Client: My target is a bacterial VRR-NUC domain-containing protein: MARIPKHMNGGHDQVVKKLAGQLKQDGWQVKADLPNRKQPDPIGKKGRIPDIQATKLGRNKLIEVETPSTVNSHREQASTFRRSAAQKKNASFDLVLADDD

My starting design is a 78-residue minibinder: QEVSVNFIYRSASGRAIVFVVRLRRSRGRASAVRRFIVPRDGSYDEAFRAYASSRRVSRRAVEILFDLFREFAEEELR

Structure prediction before any mutation:
């Protein structure tokens, strides 16, 4: 099933950009799935790209941003990122639901 | 072994409400920064909904977040 292109949801990309900026300001090394940004590493056998992958002093953070219109089609991706973070000691997974209403 | 999952609601105005859930693998218990306890019997619904409502999280968002939370908790609880 085809993914809804992320750039067709302007609220999503604005939230990703804001969160990535906040992490950089807090001293994290940040990769973000945005134009003109260093891309996150693919995760899992299907090569899913998280919205944000950040590292700081051995800590790892994955962030996935969803909206009410995208969250159901992306549930498998979110579960993949959660499991990936769970396999590492100093890793966490944040799921952000950006309400467009 | 513990898993930390943050569910974050962000309103259109940018207001953010964080739901912190820590799940122990194979036990299903959570220690919440905010008071979310995931009991072994899975009766976490009322506390989640009450907190979300008290923070004016939209009804649509509450249903979505709870559904995701339930799915993740069930995966951890076996």
């Amino acid at each position: 099933m085809a993914r809804i292109p992320k750039h067709m949801n302007g609220g999503h990309d604005q939230v990703v950009k804001k969160l990535a900026g906040q992490l950089k300001q807090d001293g994290w090394q940040v990769k973000a799935d945005l134009p003109n940004r260093k891309q996150p590493d693919p995760i899992g056998k299907k090569g899913r790209i998280p919205d944000i992958q950040a590292t700081k002093l051995g800590r790892n953070k994955l962030i996935e941003v969803e909206t009410p219109s995208t969250v159901n089609s992306h549930r498998e991706q979110a579960s993949t990122f959660r499991r990936s973070a769970a396999q590492k000691k100093n890793a966490s997974f944040d799921l952000v639901l950006a309400d467009d209403d | 072994q513990e898993v930390s999952v943050n569910f974050i609601y962000r309103s259109a105005s940018g207001r953010a409400i964080v739901f912190v859930v820590r799940l122990r693998r194979s036990r299903g218990r959570a220690s919440a920064v905010r008071r979310f306890i995931v009991p072994r019997d899975g009766s976490y619904d009322e506390a989640f909904r009450a907190y979300a409502s008290s923070r004016r999280v939209s009804r649509r968002a509450v249903e979505i977040l709870f559904d995701l939370f339930r799915e993740f908790a069930e995966e951890e609880l076996r």

How does it sit?

Consultant: The structures and binding effects discussed here are all computed, not measured. The binder's first strand pairs with the target strand running through Phe93, Leu95 and Leu97. Its second helix lies against target Val71 and Leu97, with acidic side chains reaching target Arg75 and Arg82.

Client: Each step edits the current lead, initially this design. If Glu75His were the only difference, would binding remain the same?

Consultant: No, it is predicted to decrease. Binder Glu75, on the second helix, packs against target Arg82 and forms a salt bridge with it. Histidine lacks the negative charge for that, and the variant cannot be placed reliably.

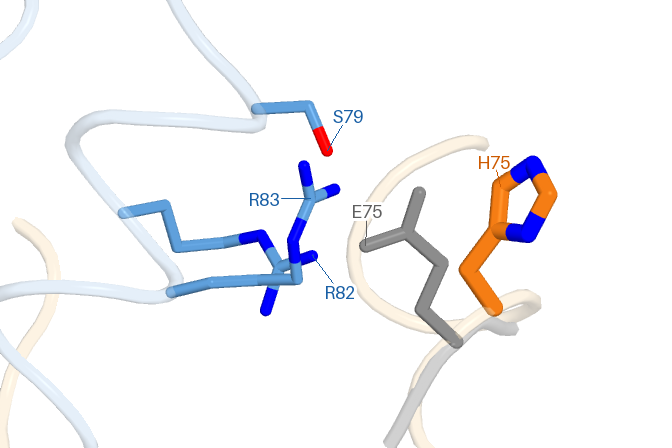
Glu75His near target Ser79, Arg82 and Arg83, with the old side chain gray, the new one orange and target residues blue. These views use one predicted model apiece and draw its polar contacts as dashes; the text follows the consensus of the predictions, so the two can differ.

Client: Which direction does binding move with Leu68Glu?

Consultant: Sharply downward, by prediction. Leu68, on the same helix, rests against target Val71, Arg75 and Leu95. With glutamate, no dependable pose emerges. Burying a charge in this largely oily patch probably costs more than the nearby arginine repays.

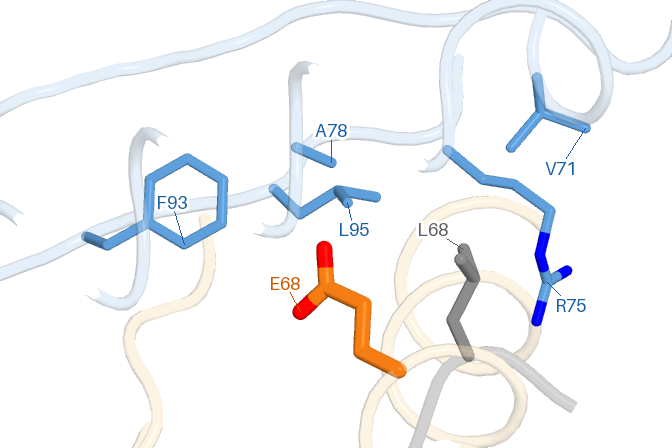
Leu68Glu, overlaid on the earlier pose, near target Val71, Arg75 and Leu95.

Client: Does Glu75Arg make this a better binder?

Consultant: No, a worse one in the model, with an uncertain pose. The salt bridge partner of target Arg82 becomes a like charge. Together with the histidine result, this suggests the position needs an acid.

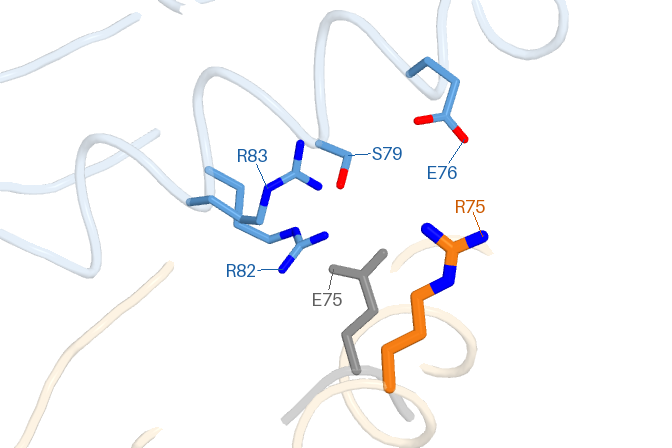
Glu75Arg near target Arg82 and Arg83.

Client: Suppose someone swapped in Val3Ile, Ala12Lys, Leu65Phe and Phe72Trp. Would that be an upgrade?

Consultant: Yes, a predicted upgrade, and it becomes the current lead. On the helix, Trp72 keeps phenylalanine's contacts with target Ala78, Ser79, Arg82 and Phe93 and adds a hydrogen bond to Ser79. Phe65 rests on target Leu97, as leucine did.

Strand position 3 trades packing on target Ala86 for a light touch on Arg82, loop residue Lys12 only brushes target Asp99, Asp100 and Asp101, and binder Glu75 stops packing on Arg82. The new hydrogen bond may help, but no single edit can take the credit.

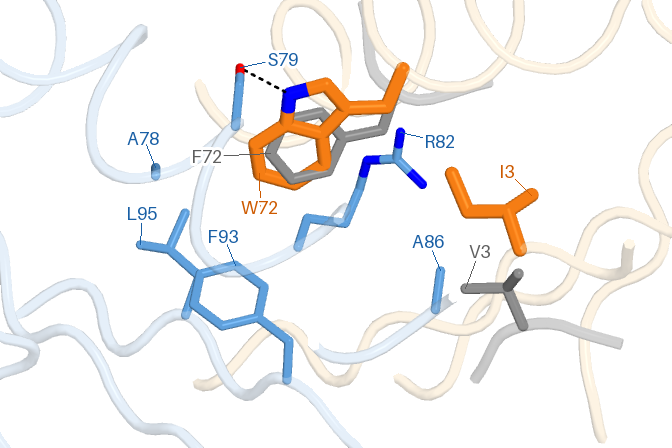
Phe72Trp and Val3Ile near target Ser79, Arg82, Ala86 and Phe93.

Client: With Phe65Val as the only change, would binding stay the same?

Consultant: No, it is expected to fall steeply. Phe65 covers target Leu97, and with valine the binder finds no clear placement. Valine is shorter than both leucine and phenylalanine and less suited to helices, so it may leave a gap.

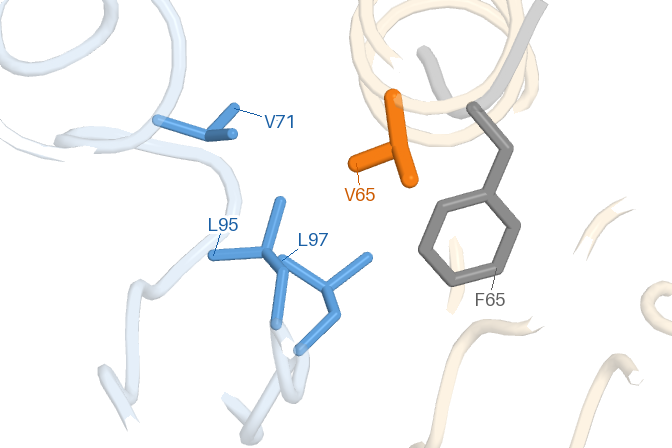
Phe65Val near target Val71, Leu95 and Leu97.

Client: Which way does binding go with Ser58Asp?

Consultant: Downward, in the prediction. Loop residue Ser58 grazes target Asp99, while aspartate holds no lasting contact, though binder Lys12 now packs on Asp99. Repulsion between the acids is a plausible cause.

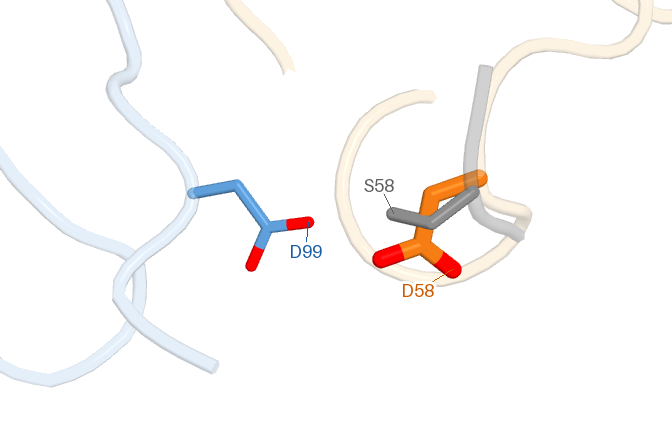
Ser58Asp near target Asp99.

Client: Does Leu68Asp make it a better binder?

Consultant: No, a far worse one as modelled, without a trustworthy pose. In the current lead, Leu68 lies against target Arg75. Both acids have now fared badly here, suggesting that nonpolar packing matters more than an opposite charge.

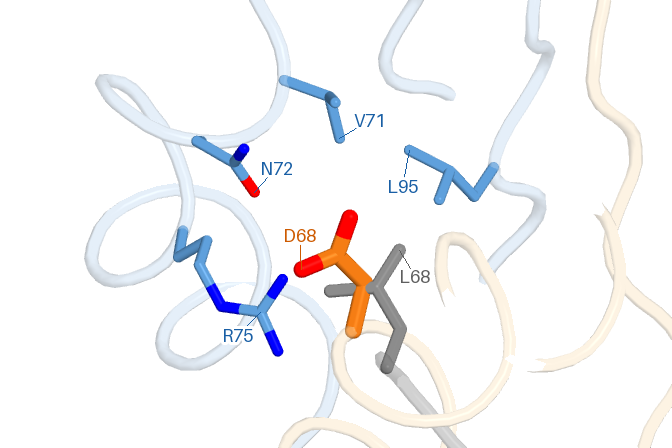
Leu68Asp, overlaid on the earlier pose, near target Val71, Arg75 and Leu95.

Client: Would swapping in Arg10Ile, Phe65Leu, Glu71Asp and Glu75Arg be an upgrade?

Consultant: No, a large predicted downgrade, and the docking becomes unreliable. The edits alter strand residue Arg10 against target Val15, shrink the cover over target Leu97, shorten the acid bridging to target Arg75, and reverse the charge that now pairs with target Arg82 and Arg83. Glu75Arg already hurt alone, but blame cannot be divided from this step.

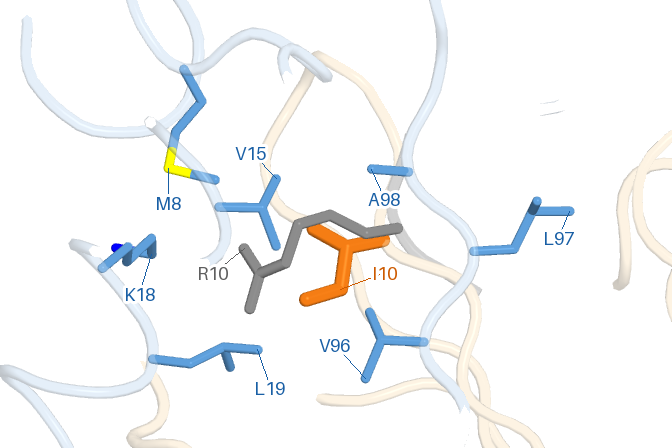
Arg10Ile near target Val15, Lys18 and Val96.

Client: If Arg10Ser were the sole difference, would binding be unchanged?

Consultant: No, the model has it dropping steeply. Arg10 packs on target Val15 and makes backbone hydrogen bonds with Leu97 and Asp99, though its charge lies near target Lys18. Serine removes that charge but also most of the side chain, and no firm pose remains. The lost packing probably matters.

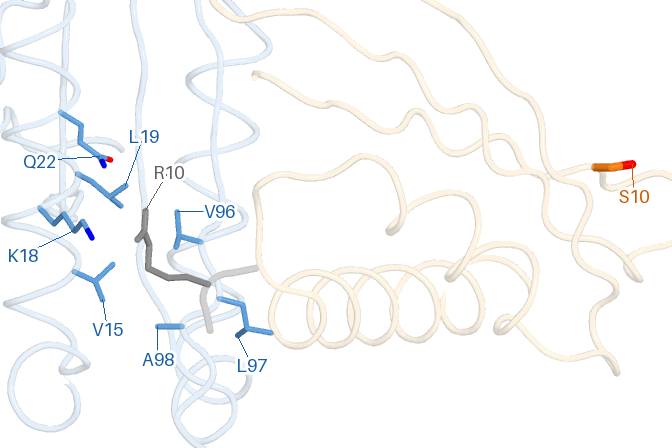
Arg10Ser, overlaid on the earlier pose, near target Val15, Lys18 and Leu97.

Client: Where does binding move with Phe7Met?

Consultant: Far downward, by prediction. Phe7, on the first strand, sits on target Leu95, and the methionine variant has no convincing placement. Both are hydrophobic, so the ring's rigid shape may be what counts.

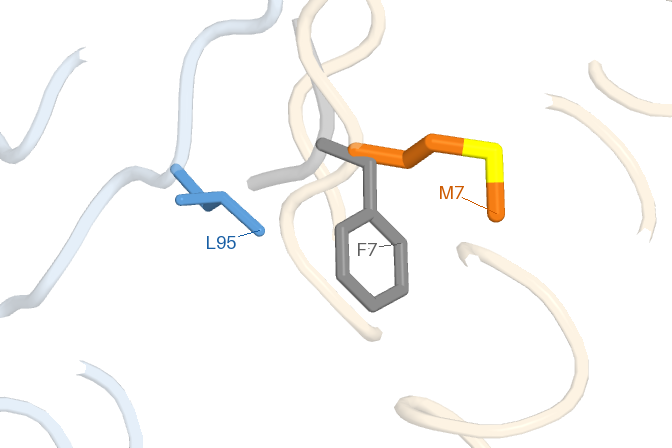
Phe7Met near target Leu95.

Client: Do Tyr9Arg, Arg60Thr, Asp67Ser and Glu75Ile make it a better binder?

Consultant: No, it is predicted to be much worse, with its position unresolved. In the current lead, Tyr9 packs on and hydrogen-bonds to target Asp99, Arg60 rests on target Pro68, and Asp67 skims target Arg75. Isoleucine cannot replace Glu75's salt bridges, which fits the earlier losses there, but any of these edits could contribute.

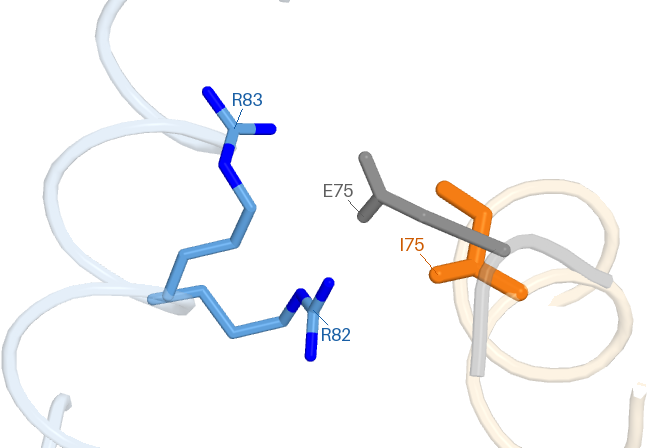
Glu75Ile near target Arg82 and Arg83.

Client: Suppose someone swapped in Arg10Ile alone. Is that an upgrade?

Consultant: Yes, a computed upgrade, and it becomes the current lead. Ile10 keeps the backbone bonds and the contact with target Val15, adds packing on target Met8, Val96 and Ala98, and removes the charge near Lys18. Elsewhere, binder Gly14 pairs its backbone with target Met8, Val18 meets target Ile4, and Arg60 hydrogen-bonds to target Pro68's backbone.

Since serine also removed the charge, filling this hydrophobic site is the likelier explanation. The earlier combination containing Arg10Ile evidently masked its benefit.

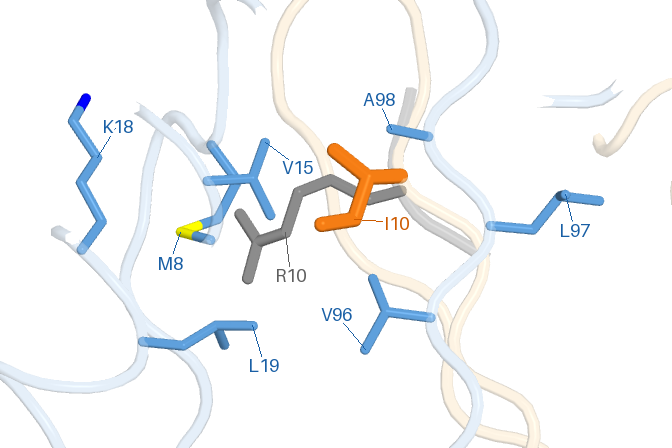
Arg10Ile near target Met8, Val15, Val96 and Ala98.

Client: With Ile3Val, Asn6Asp, Val18Leu and Glu76Asp, would binding remain the same?

Consultant: No, it is expected to decrease greatly. Strand residue Asn6 hydrogen-bonds to target Asp94 and pairs with the backbone of Phe93 and Leu95. Aspartate loses those bonds and puts acid beside acid. Positions 3 and 18 let go of target Arg82 and Ile4 respectively, while Asp76 keeps the salt bridge to Arg82 but not the packing. Asn6Asp is a reasonable suspect, though it is not isolated.

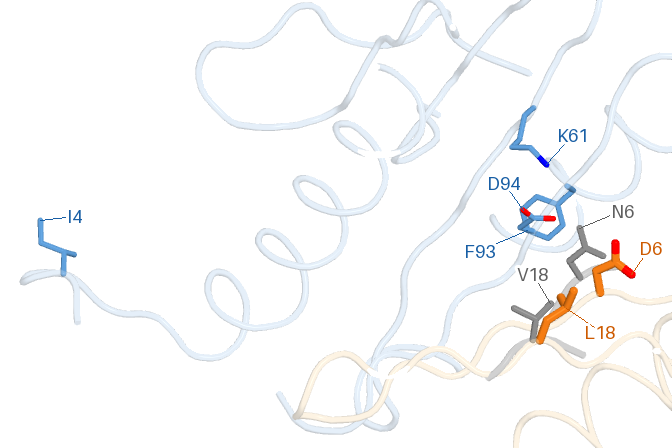
Asn6Asp and Val18Leu near target Ile4, Phe93 and Asp94.

Client: Which direction does binding take with Lys12Pro?

Consultant: Upward, in the model, so this becomes the current lead. Lys12 packs on target Asp101, whereas proline contacts both Asp99 and Asp101. Binder Phe65 gains target Leu95 and Glu71 packs on target Arg75, although Arg60 loses its hydrogen bond. Proline may stiffen the loop in a shape that fits, outweighing the loss of a positive charge near acids.

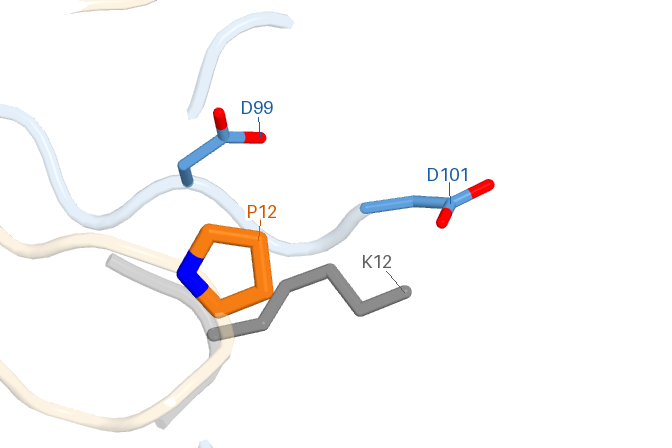
Lys12Pro near target Asp99 and Asp101.

Client: Does Ala73Gly make it a better binder?

Consultant: No, a worse one by prediction. Neither residue has a stable contact with the target, so direct contacts do not explain it. Glycine may loosen the helix: binder Glu71 and Glu75 lose their packing on target Arg75 and Arg83 respectively, even as Ser58 gains a hydrogen bond to target Asp99.

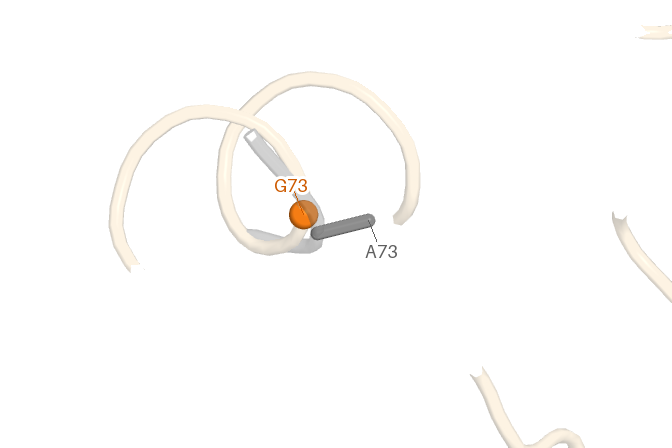
Ala73Gly, with no target residue close enough to be drawn.

Client: Would swapping in Ile8Val, Pro12Leu, Ala16Gly and Ser58Lys be an upgrade?

Consultant: No, a major predicted downgrade, leaving the pose in doubt. Ile8 pairs with the backbone of target Leu95 and Leu97 and packs on Val96, Pro12 rests on the target's acidic loop, and Ala16 and Ser58 lightly touch target Ile4 and Asp99. Thinner packing and a floppier backbone could both contribute, but the edits cannot be separated.

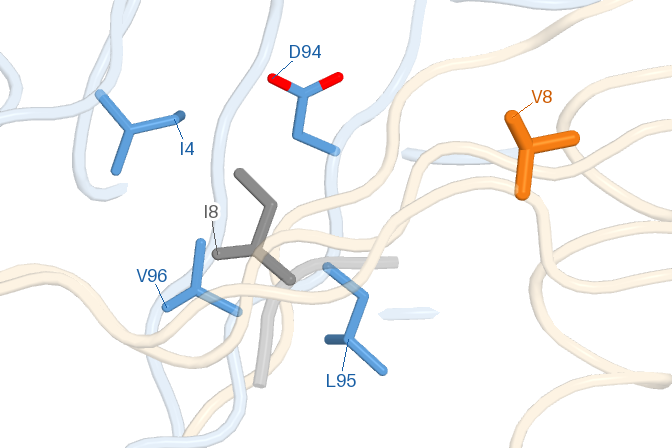
Ile8Val, overlaid on the earlier pose, near target Leu95 and Val96.

Client: Which design comes out best overall?

Consultant: The current lead, carrying Val3Ile, Arg10Ile, Ala12Pro, Leu65Phe and Phe72Trp. It is predicted to bind far better than the start, with a confidently modelled interface. Its sequence is: QEISVNFIYISPSGRAIVFVVRLRRSRGRASAVRRFIVPRDGSYDEAFRAYASSRRVSRRAVEIFFDLFREWAEEELR

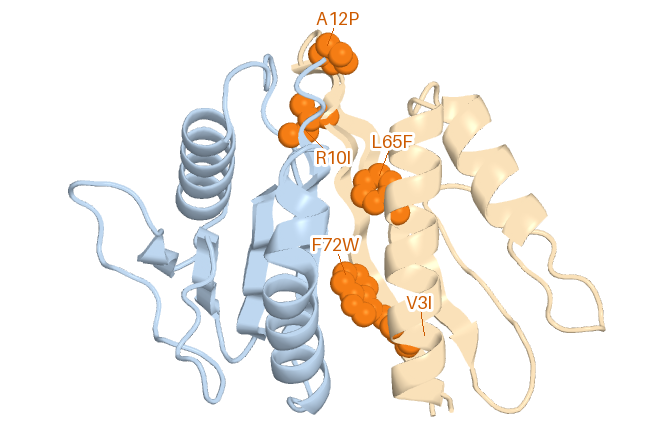
The final complex, with the target pale blue, the binder pale orange and side chains that differ from the start as orange spheres.

Client: What does this target want from a binder?

Consultant: The predictions favor a strand paired along target residues 93 to 99, with an aromatic ring at binder position 7 and a branched hydrophobic side chain at 10, followed by proline at 12. Asn6, Ile8 and Tyr9 also carry that edge, though none was changed alone.

On the helix, they favor large hydrophobic side chains at 65 and 68, and the best design has tryptophan at 72, beside target Ser79. Acids at 67, 71, 75 and 76 meet the target's arginines, with the clearest evidence for Glu75.

They disfavor acids at 58 and 68, small side chains at 10 and 65, methionine at 7, glycine at 73, and giving up the negative charge at 75.